# Substitutions in a minibinder against FlgG

The target is the flagellar basal-body rod protein FlgG from Bacillales.

Target sequence: MYSSMLSSANTMGHVQNRLDGISHNLANSDRTGYKRRETTFSDMLFQQVNNQPVPQNGAGRLTPEGLRVGTGAAAAQTALRLDQGSLKETNRELDFALTDKDVFFQVESAANGEEEIQYTRDGSFYLSENDEAEDGWTLVNNQGDYVVNAAGERMDVPAGARDFTLLEDGTVEAVLENGENVEVGQIELAEVTKPQLLEAAEGNNFQFPDLAELDLGLADVVEFVPGEENVVVQGALEQSNVDIAQAMTDMIHSQRHYSFNARAISQGDQMMGLVNSVRG

Starting binder sequence: HFHHMTPEERKEYRKEIKKKTKEAIKEGFEKDGPPEENAKPAVELLAEVISEEEVKIFSNVLIVLLLIAQNQPQYKENAKETAYELVDVDFE

Computed backbone of the complex, before any changes:
Amino acid sequence: MYSSMLSSANTMGHVQNRLDGISHNLANSDRTGYKRRETTFSDMLFQQVNNQPVPQNGAGRLTPEGLRVGTGAAAAQTALRLDQGSLKETNRELDFALTDKDVFFQVESAANGEEEIQYTRDGSFYLSENDEAEDGWTLVNNQGDYVVNAAGERMDVPAGARDFTLLEDGTVEAVLENGENVEVGQIELAEVTKPQLLEAAEGNNFQFPDLAELDLGLADVVEFVPGEENVVVQGALEQSNVDIAQAMTDMIHSQRHYSFNARAISQGDQMMGLVNSVRG
Amino acid sequence: HFHHMTPEERKEYRKEIKKKTKEAIKEGFEKDGPPEENAKPAVELLAEVISEEEVKIFSNVLIVLLLIAQNQPQYKENAKETAYELVDVDFE
């Protein structure tokens, strides 16, 4: 009885985390370059049982009555699933889609008052006024993050530039008002060599954890590659990799699982109340 | 007033609330406007018969389903059916 109540309470917490993950995926399912989150269970409680000798494997004894198995779902882990989303043609010249799931645009975000390098699959870019040049522009995403190269340099665009073209080598070219072509810069992509270390950041961006705490440097997790025509498609955006129909089905199953465990707890509370009233 | 009901009276009240909640959901999917506002009538009905914690979960899920229907109309019927099934699950 007590073990069943603990198992149900632990399971409800894990199911609620799963529901939160499914809901987040669905809420962001139309977001460019969004990567779904998936809640997985690791069974730390099964690990405890397996680490204790069982009679058929040990000294020939049966497992003692009242195994100290908390008997719930193990701790939930949320993992990013970085699978390639479908590409949607937009015909906007500052829209870019990546065709390799292991590469990312590098951006500089200042959301917390400190500039941080982050990564994104969302290639919808815009021009923003350059604070350092009164008539210049710089390339930003829809959150105001600056698109940067491997050296952390922003992509500055001269005033009056238009008609942006991505060249075969990843160079972005524009046409000035006077009809001259100008090189805006080269799109450089971060190829993530350890994608399991990526974490979601704010605004549909990704970041690495504190690499120094893992005895890693940036070069251990990222290699920079040019945004060549086989990797970057101009005039398209990557859609979310969320399967909306499957996510709705998973939502129903998870809520049913939640309701079942809530009933198990309610039954346990009734039994505990009955025991207390008899003793009193 | 709910806590003064017999078990049989609570069962009938829950059935009535379930029906009204599905009607409110249907109306919410037909309205334009913010998903949060379109969800409120159904959420308020459920709040009379399920726990505050369960109401919060349902509210968040219904808002997401309404958002999908508004942004991706090809999924509108799927989202509406899912909302009905979630109500059924809450009353199981």
């Amino acid at each position: 009885m007590y073990s069943s109540m603990l198992s149900s309470a632990n399971t409800m917490g894990h199911v609620q985390n799963r529901l939160d993950g499914i809901s987040h995926n669905l809420a962001n399912s139309d977001r460019t370059g969004y990567k779904r989150r998936e809640t997985t269970f690791s069974d730390m409680l099964f690990q405890q049982v397996n680490n204790q000798p069982v009679p058929q494997n040990g000294a020939g004894r049966l497992t003692p009555e009242g195994l100290r198995v908390g008997t719930g779902a193990a701790a939930a882990q949320t993992a990013l699933r970085l699978d390639q989303g479908s590409l949607k043609e937009t015909n906007r010249e500052l829209d870019f889609a990546l065709t390799d799931k292991d590469v990312f645009f590098q951006v500089e975000s200042a959301a917390n008052g400190e500039e941080e390098i982050q990564y994104t699959r969302d290639g919808s870019f815009y021009l923003s006024e350059n604070d350092e040049a009164e008539d210049g522009w710089t390339l930003v995403n829809n959150q105001g993050d600056y698109v940067v190269n491997a050296a952390g340099e922003r992509m500055d665009v001269p005033a009056g530039a238009r008609d942006f073209t991505l060249l075969e080598d990843g160079t972005v070219e524009a046409v000035l008002e006077n009809g001259e072509n100008v090189e805006v810069g080269q799109i450089e992509l971060a190829e993530v060599t350890k994608p399991q270390l990526l974490e979601a950041a704010e605004g549909n961006n990704f970041q690495f954890p504190d690499l120094a705490e893992l005895d890693l440097g940036l070069a251990d997790v990222v290699e920079f590659v040019p945004g060549e025509e086989n990797v970057v498609v101009q005039g398209a955006l990557e859609q979310s990799n969320v399967d909306i129909a499957q996510a709705m089905t998973d939502m129903i199953h998870s809520q049913r699982h939640y309701s079942f465990n809530a009933r198990a707890i309610s039954q346990g509370d009734q039994m505990m109340g009955l025991v207390n009233s008899v003793r009193g | 007033h709910f806590h003064h009901m017999t078990p049989e009276e609570r069962k009938e009240y829950r059935k009535e609330i379930k029906k009204k909640t599905k009607e409110a959901i249907k109306e919410g999917f037909e309205k334009d406007g913010p998903p949060e506002e379109n969800a409120k009538p159904a959420v308020e009905l459920l709040a009379e018969v399920i726990s505050e914690e369960e109401v919060k979960i349902f509210s968040n899920v219904l808002i997401v389903l309404l958002l999908i229907a508004q942004n991706q109309p090809q999924y509108k019927e799927n989202a509406k059916e899912t909302a009905y099934e979630l109500v059924d699950v809450d009353f199981e």

Every structure and outcome here comes from a computed prediction of the interface, and none has been confirmed by experiment.

1. With E54→F + V64→W + I68→W, the candidate is expected to be a weaker binder than the starting design, which remains the running best. Originally, binder V64 rests against target L26 and A27, I68 meets target L26 and M248, and E54 grazes target Y258. The candidate cannot be placed reliably on the target. Crowding by three aromatic side chains is plausible, but their effects cannot be separated.

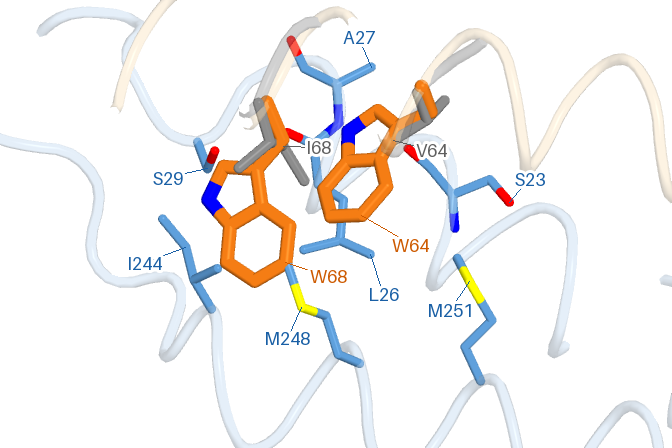
V64→W and I68→W are overlaid on the earlier pose near target L26, A27 and M248, with old side chains gray, new ones orange and target residues blue. These views use one predicted model apiece and draw its polar contacts as dashes; the text goes by what most predictions agree on, which may be fewer bonds.

2. I57→V + N78→L + V89→I is expected to give a much stronger binder, and this candidate becomes the running best. Binder L78 keeps the asparagine's contact with target M248 and adds A245, a nonpolar patch that should suit leucine. I89 retains target Q255 and R256, while V57 trades packing against target Y258 for several glancing contacts. Binder E85 also gains a salt bridge to target R256. No single substitution can take the credit.

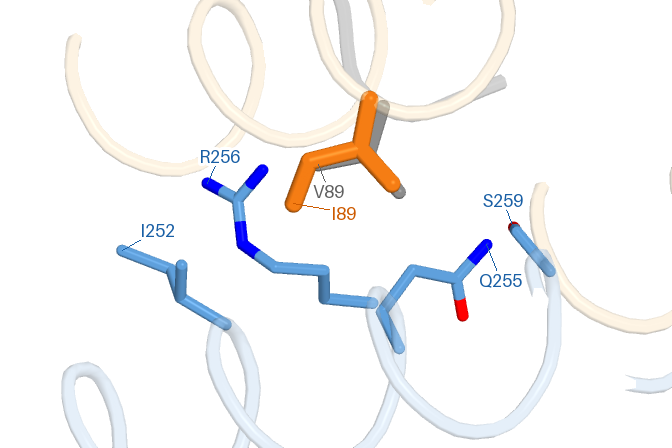
V89→I is shown beside target I252, Q255, R256 and S259.

3. E92→T is expected to make a much weaker binder than the running best. The binder's terminal glutamate forms a salt bridge with target R256, whereas threonine makes a backbone hydrogen bond to target R263. Since this is the only substitution, the likely lesson is that the charge pair matters and a backbone bond does not replace it.

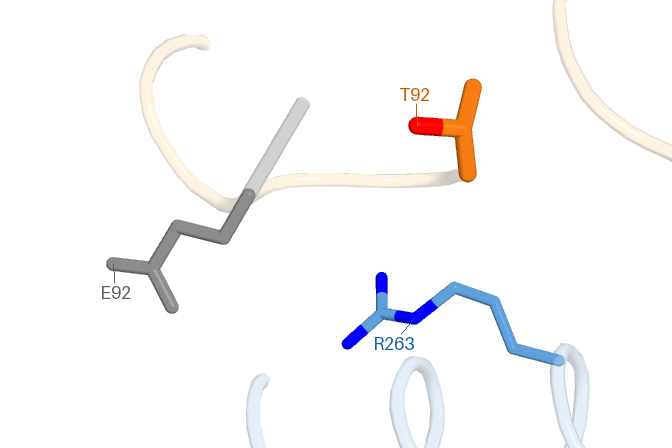
E92→T appears near target R263, with the old binder overlaid on the new pose.

4. The candidate carrying V57→I + Y75→Q is expected to be a much weaker binder and is set aside. Binder I57 presses against target Q16 and Y258, which valine only brushes, while position 75 contacts target I244 with either side chain. The contacts offer no clear explanation, although they show that closer packing need not mean a better prediction.

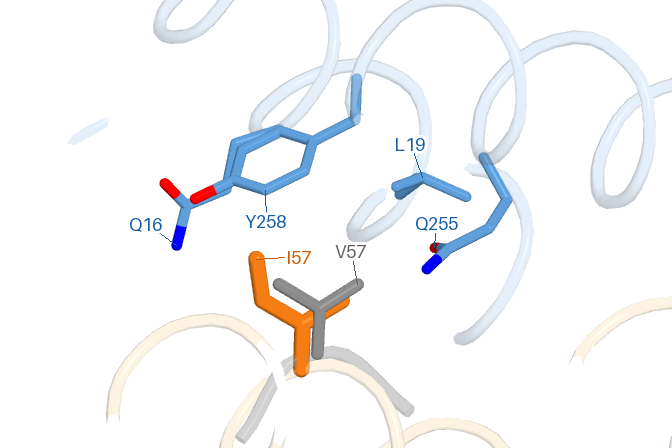
V57→I is shown among target Q16, L19, Q255 and Y258.

5. From Q72→R + I89→T + D90→Y, a much weaker binder is expected, so the running best stands. Binder R72 still hydrogen bonds to target S29, now at its backbone, and Y90 keeps a hydrogen bond to target Q255. T89 loses its packing against target Q255 but gains a backbone bond to R263. Binder L67 also leaves target A27. Lost packing may contribute, though the cause is not isolated.

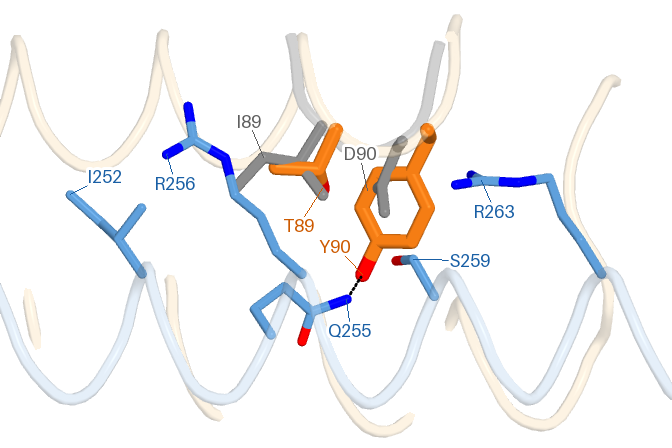
I89→T and D90→Y appear with target I252, Q255, R256 and R263.

6. I89→M alone is expected to yield a much weaker binder. The binder's isoleucine lies against target Q255 and R256, but with methionine no dependable arrangement of the complex emerges. Both side chains are hydrophobic, so the site probably distinguishes shape, preferring compact, branched isoleucine to a longer, flexible chain.

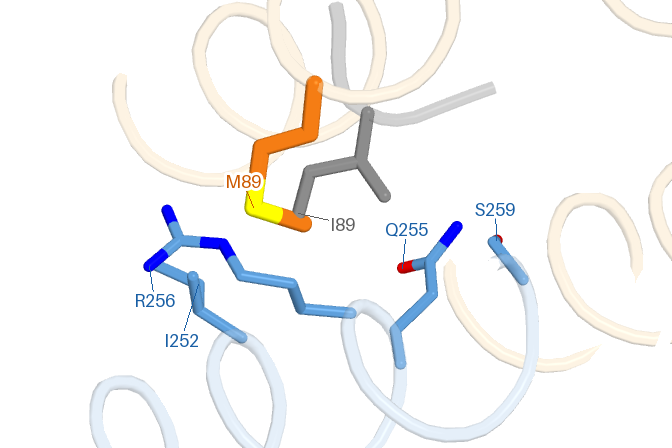
I89→M is drawn next to target I252, Q255, R256 and S259.

7. With E53→A + Y75→Q, the candidate is expected to be a stronger binder, and both substitutions enter the running best. Binder position 53 skims target Y258 before and after, and position 75 stays against target I244, so the contacts leave the gain unexplained. Q75 also appears in candidate 4, which suggests, without proving it, that V57→I is the liability there.

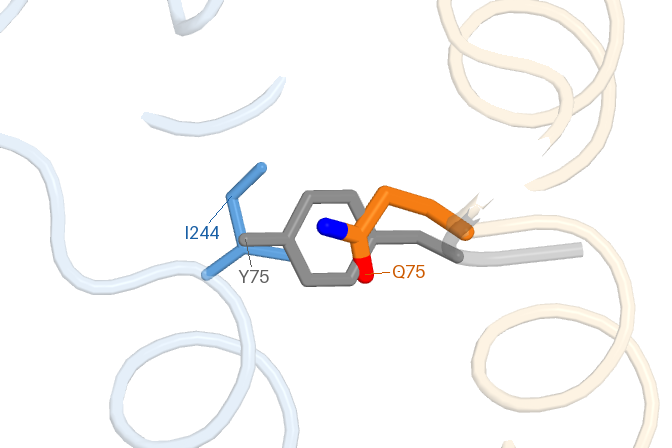
Y75→Q is shown against target I244.

8. V57→T + I89→E is expected to produce a much weaker binder and is not kept. Binder T57 adds a hydrogen bond to target Q16. E89 gives up isoleucine's packing against target I252 and forms a salt bridge with target R256, while binder E92 loses its bridge to that same arginine. The two glutamates may compete for one partner, so that hydrophobic contact is sacrificed merely to move a charge pair.

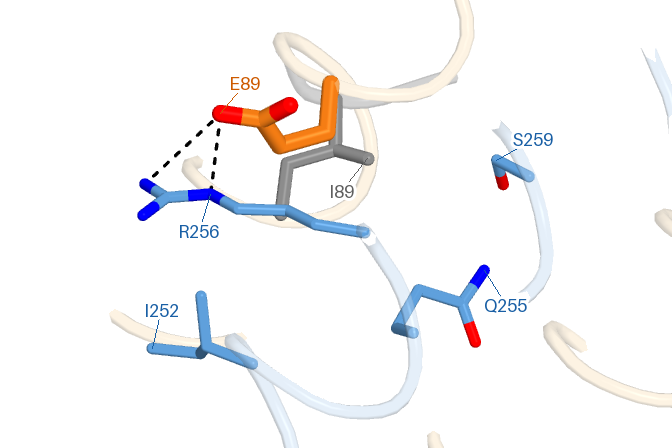
I89→E appears alongside target I252, Q255, R256 and S259.

9. After E54→R + I68→F, the candidate is expected to bind about as well as the running best, which stays in place. Binder F68 keeps target L26 and M248 and adds I244, but binder L67, Q75 and L78 lose their respective contacts with target A27, I244 and A245. R54 remains against target A262 while bringing positive charge near target R263. Gains and costs may cancel.

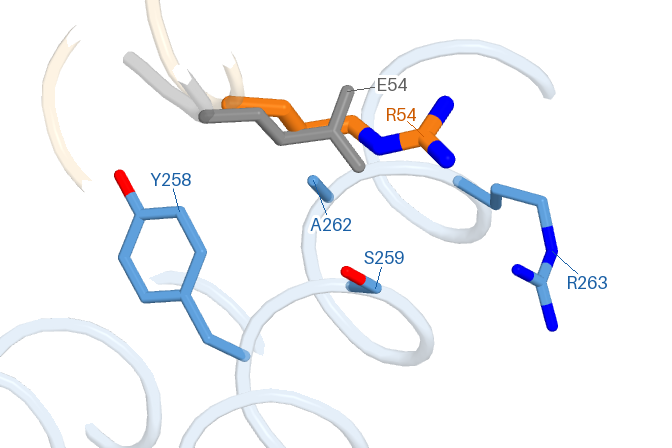
E54→R is drawn with target Y258, S259, A262 and R263.

10. F91→R is expected to give a weaker binder, so phenylalanine stays. Binder F91 hardly reaches target R263, whereas arginine hydrogen bonds to target S259. Its neighbours change partners too: binder D90 swaps its bond to target Q255 for a salt bridge to R263, I89 leaves target I252, and E92 loses its bridge to target R256. These losses seem to outweigh the new contacts.

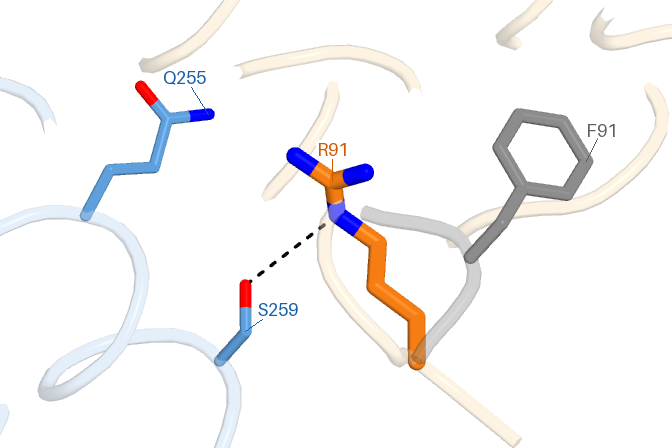
F91→R is shown near target Q255 and S259, with the old binder superimposed on the new pose.

11. The V64→Y candidate is expected to be a much weaker binder. The binder's valine sits against target S23 and L26, while the tyrosine version has no trustworthy placement. A large ring probably does not fit where these helices meet, an inference consistent with candidate 1, which carries tryptophan here.

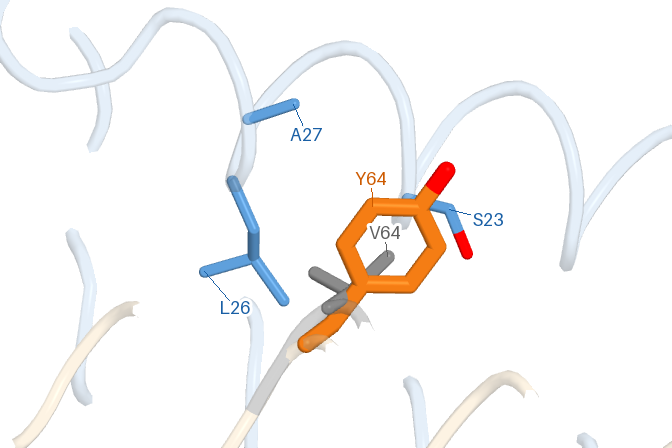
V64→Y appears beside target S23, L26 and A27.

12. Together, V61→F + Q72→Y + A79→I are expected to make a much weaker binder, and none is retained. Each adds contacts: binder F61 reaches target L19 and Q255, Y72 adds bonds to the backbone of target S29 and D30, and I79 settles against target M248. However, binder I68 loses target M248, Q75 loses target I244 and E54 loses target A262. The added bulk may displace existing packing.

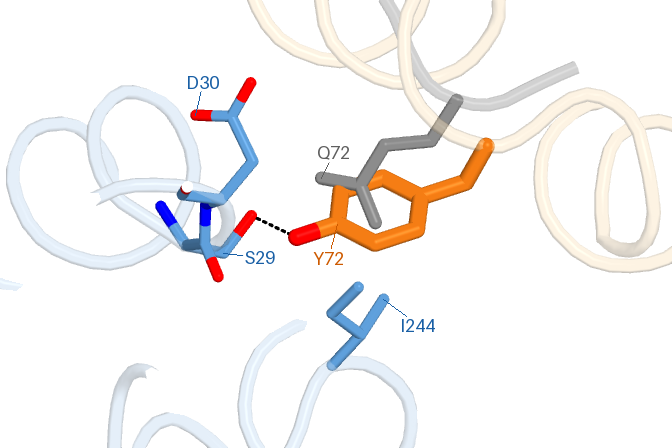
Q72→Y is shown with target S29, D30 and I244.

13. V61→N is expected to yield a stronger binder and joins the running best. Asparagine preserves valine's contact with target M251 and adds a hydrogen bond to target Q255. Binder V64 and L65 now meet M251 as well. A small amide appears to suit this boundary between nonpolar and polar surface, reaching a partner without crowding its neighbours.

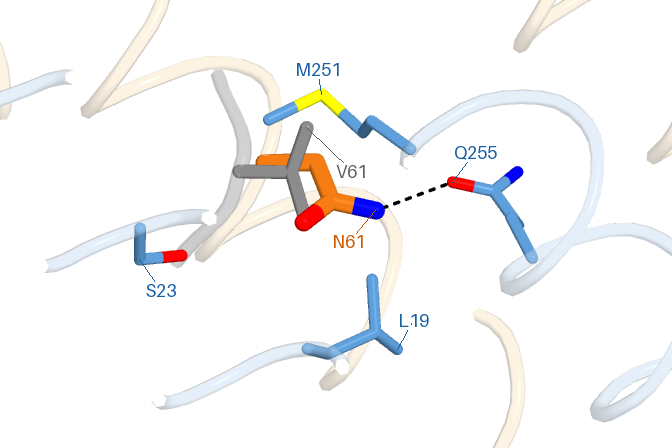
V61→N is drawn among target L19, S23, M251 and Q255.

14. With E30→S + D90→F, binding is expected to be essentially unchanged, and the running best is retained. Binder position 30 has no consistent target contact in either form. F90 packs against target Q255, replacing aspartate's hydrogen bond to that residue and its backbone bond to target R263. Packing may compensate for the lost polar contacts.

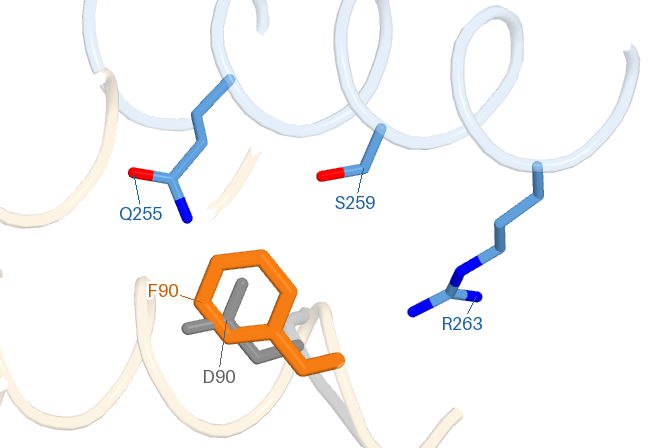
D90→F appears near target Q255, S259 and R263.

15. E54→Y + N61→R is expected to result in a much weaker binder and is dropped. Binder Y54 still touches target S259 but lacks glutamate's salt bridge to target R263. R61 keeps a hydrogen bond to target Q255 and extends to L19, while binder V57 loses target Q255 and V64 loses target M251. The missing charge pair, arginine's bulk or both could be responsible.

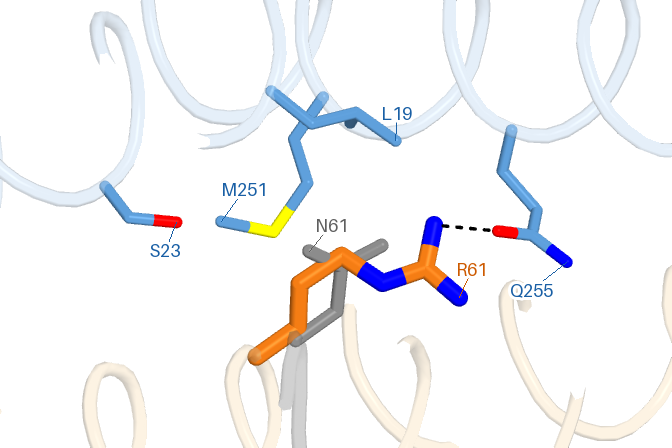
N61→R is shown beside target L19, S23, M251 and Q255.

16. The L65→E candidate is expected to be a much weaker binder, so leucine remains. Binder L65 nestles against target M248 and M251, and with glutamate the binder's position becomes uncertain. Burying a charge against two methionines would cost its contact with water and offer no countercharge, which probably explains the result.

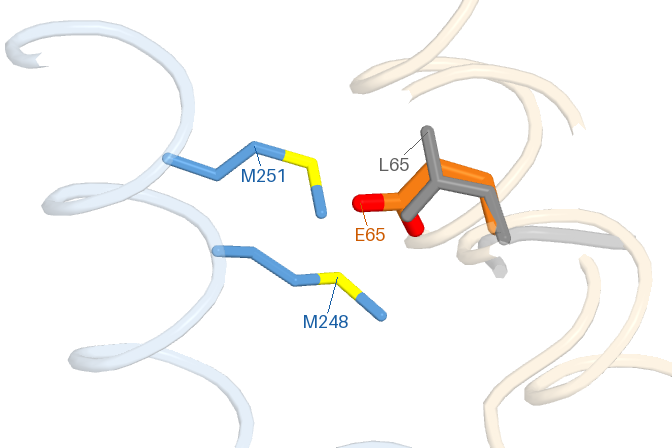
L65→E is overlaid on the earlier pose next to target M248 and M251.

The best design overall is candidate 13, which carries E53→A + I57→V + V61→N + Y75→Q + N78→L + V89→I. Its interface is predicted with confidence, and it is expected to be a much stronger binder than the starting design.

Final binder sequence: HFHHMTPEERKEYRKEIKKKTKEAIKEGFEKDGPPEENAKPAVELLAEVISEAEVKVFSNNLIVLLLIAQNQPQQKELAKETAYELVDIDFE

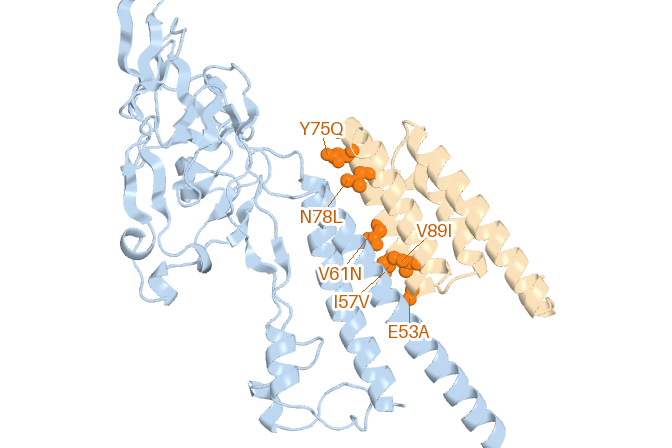
The whole final complex is shown with the target pale blue, the binder pale orange and side chains that differ from the start as orange spheres.

Against FlgG, the predictions favor a largely aliphatic face on the binder's third and fourth helices. Binder V64, L67 and I68 cover target L26 and A27, while L65, L78, T82 and L86 cover the patch around target M248, M251 and I252. Binder position 64 appears to need a small side chain, 65 a nonpolar one, and 89 a branched hydrophobe such as isoleucine. Support for V57 and L78 comes only from combined substitutions.

Around this face, the favored polar contacts are a small amide at binder position 61 for target Q255 and an acid at binder position 92 for target R256. The final model also pairs binder E54 with target R263 and binder Q72 with target S29, though neither position is varied alone. The predictions argue against a large ring at binder position 64, an acid at 65, methionine at 89, and new contacts that come at the expense of the E92 salt bridge or established packing.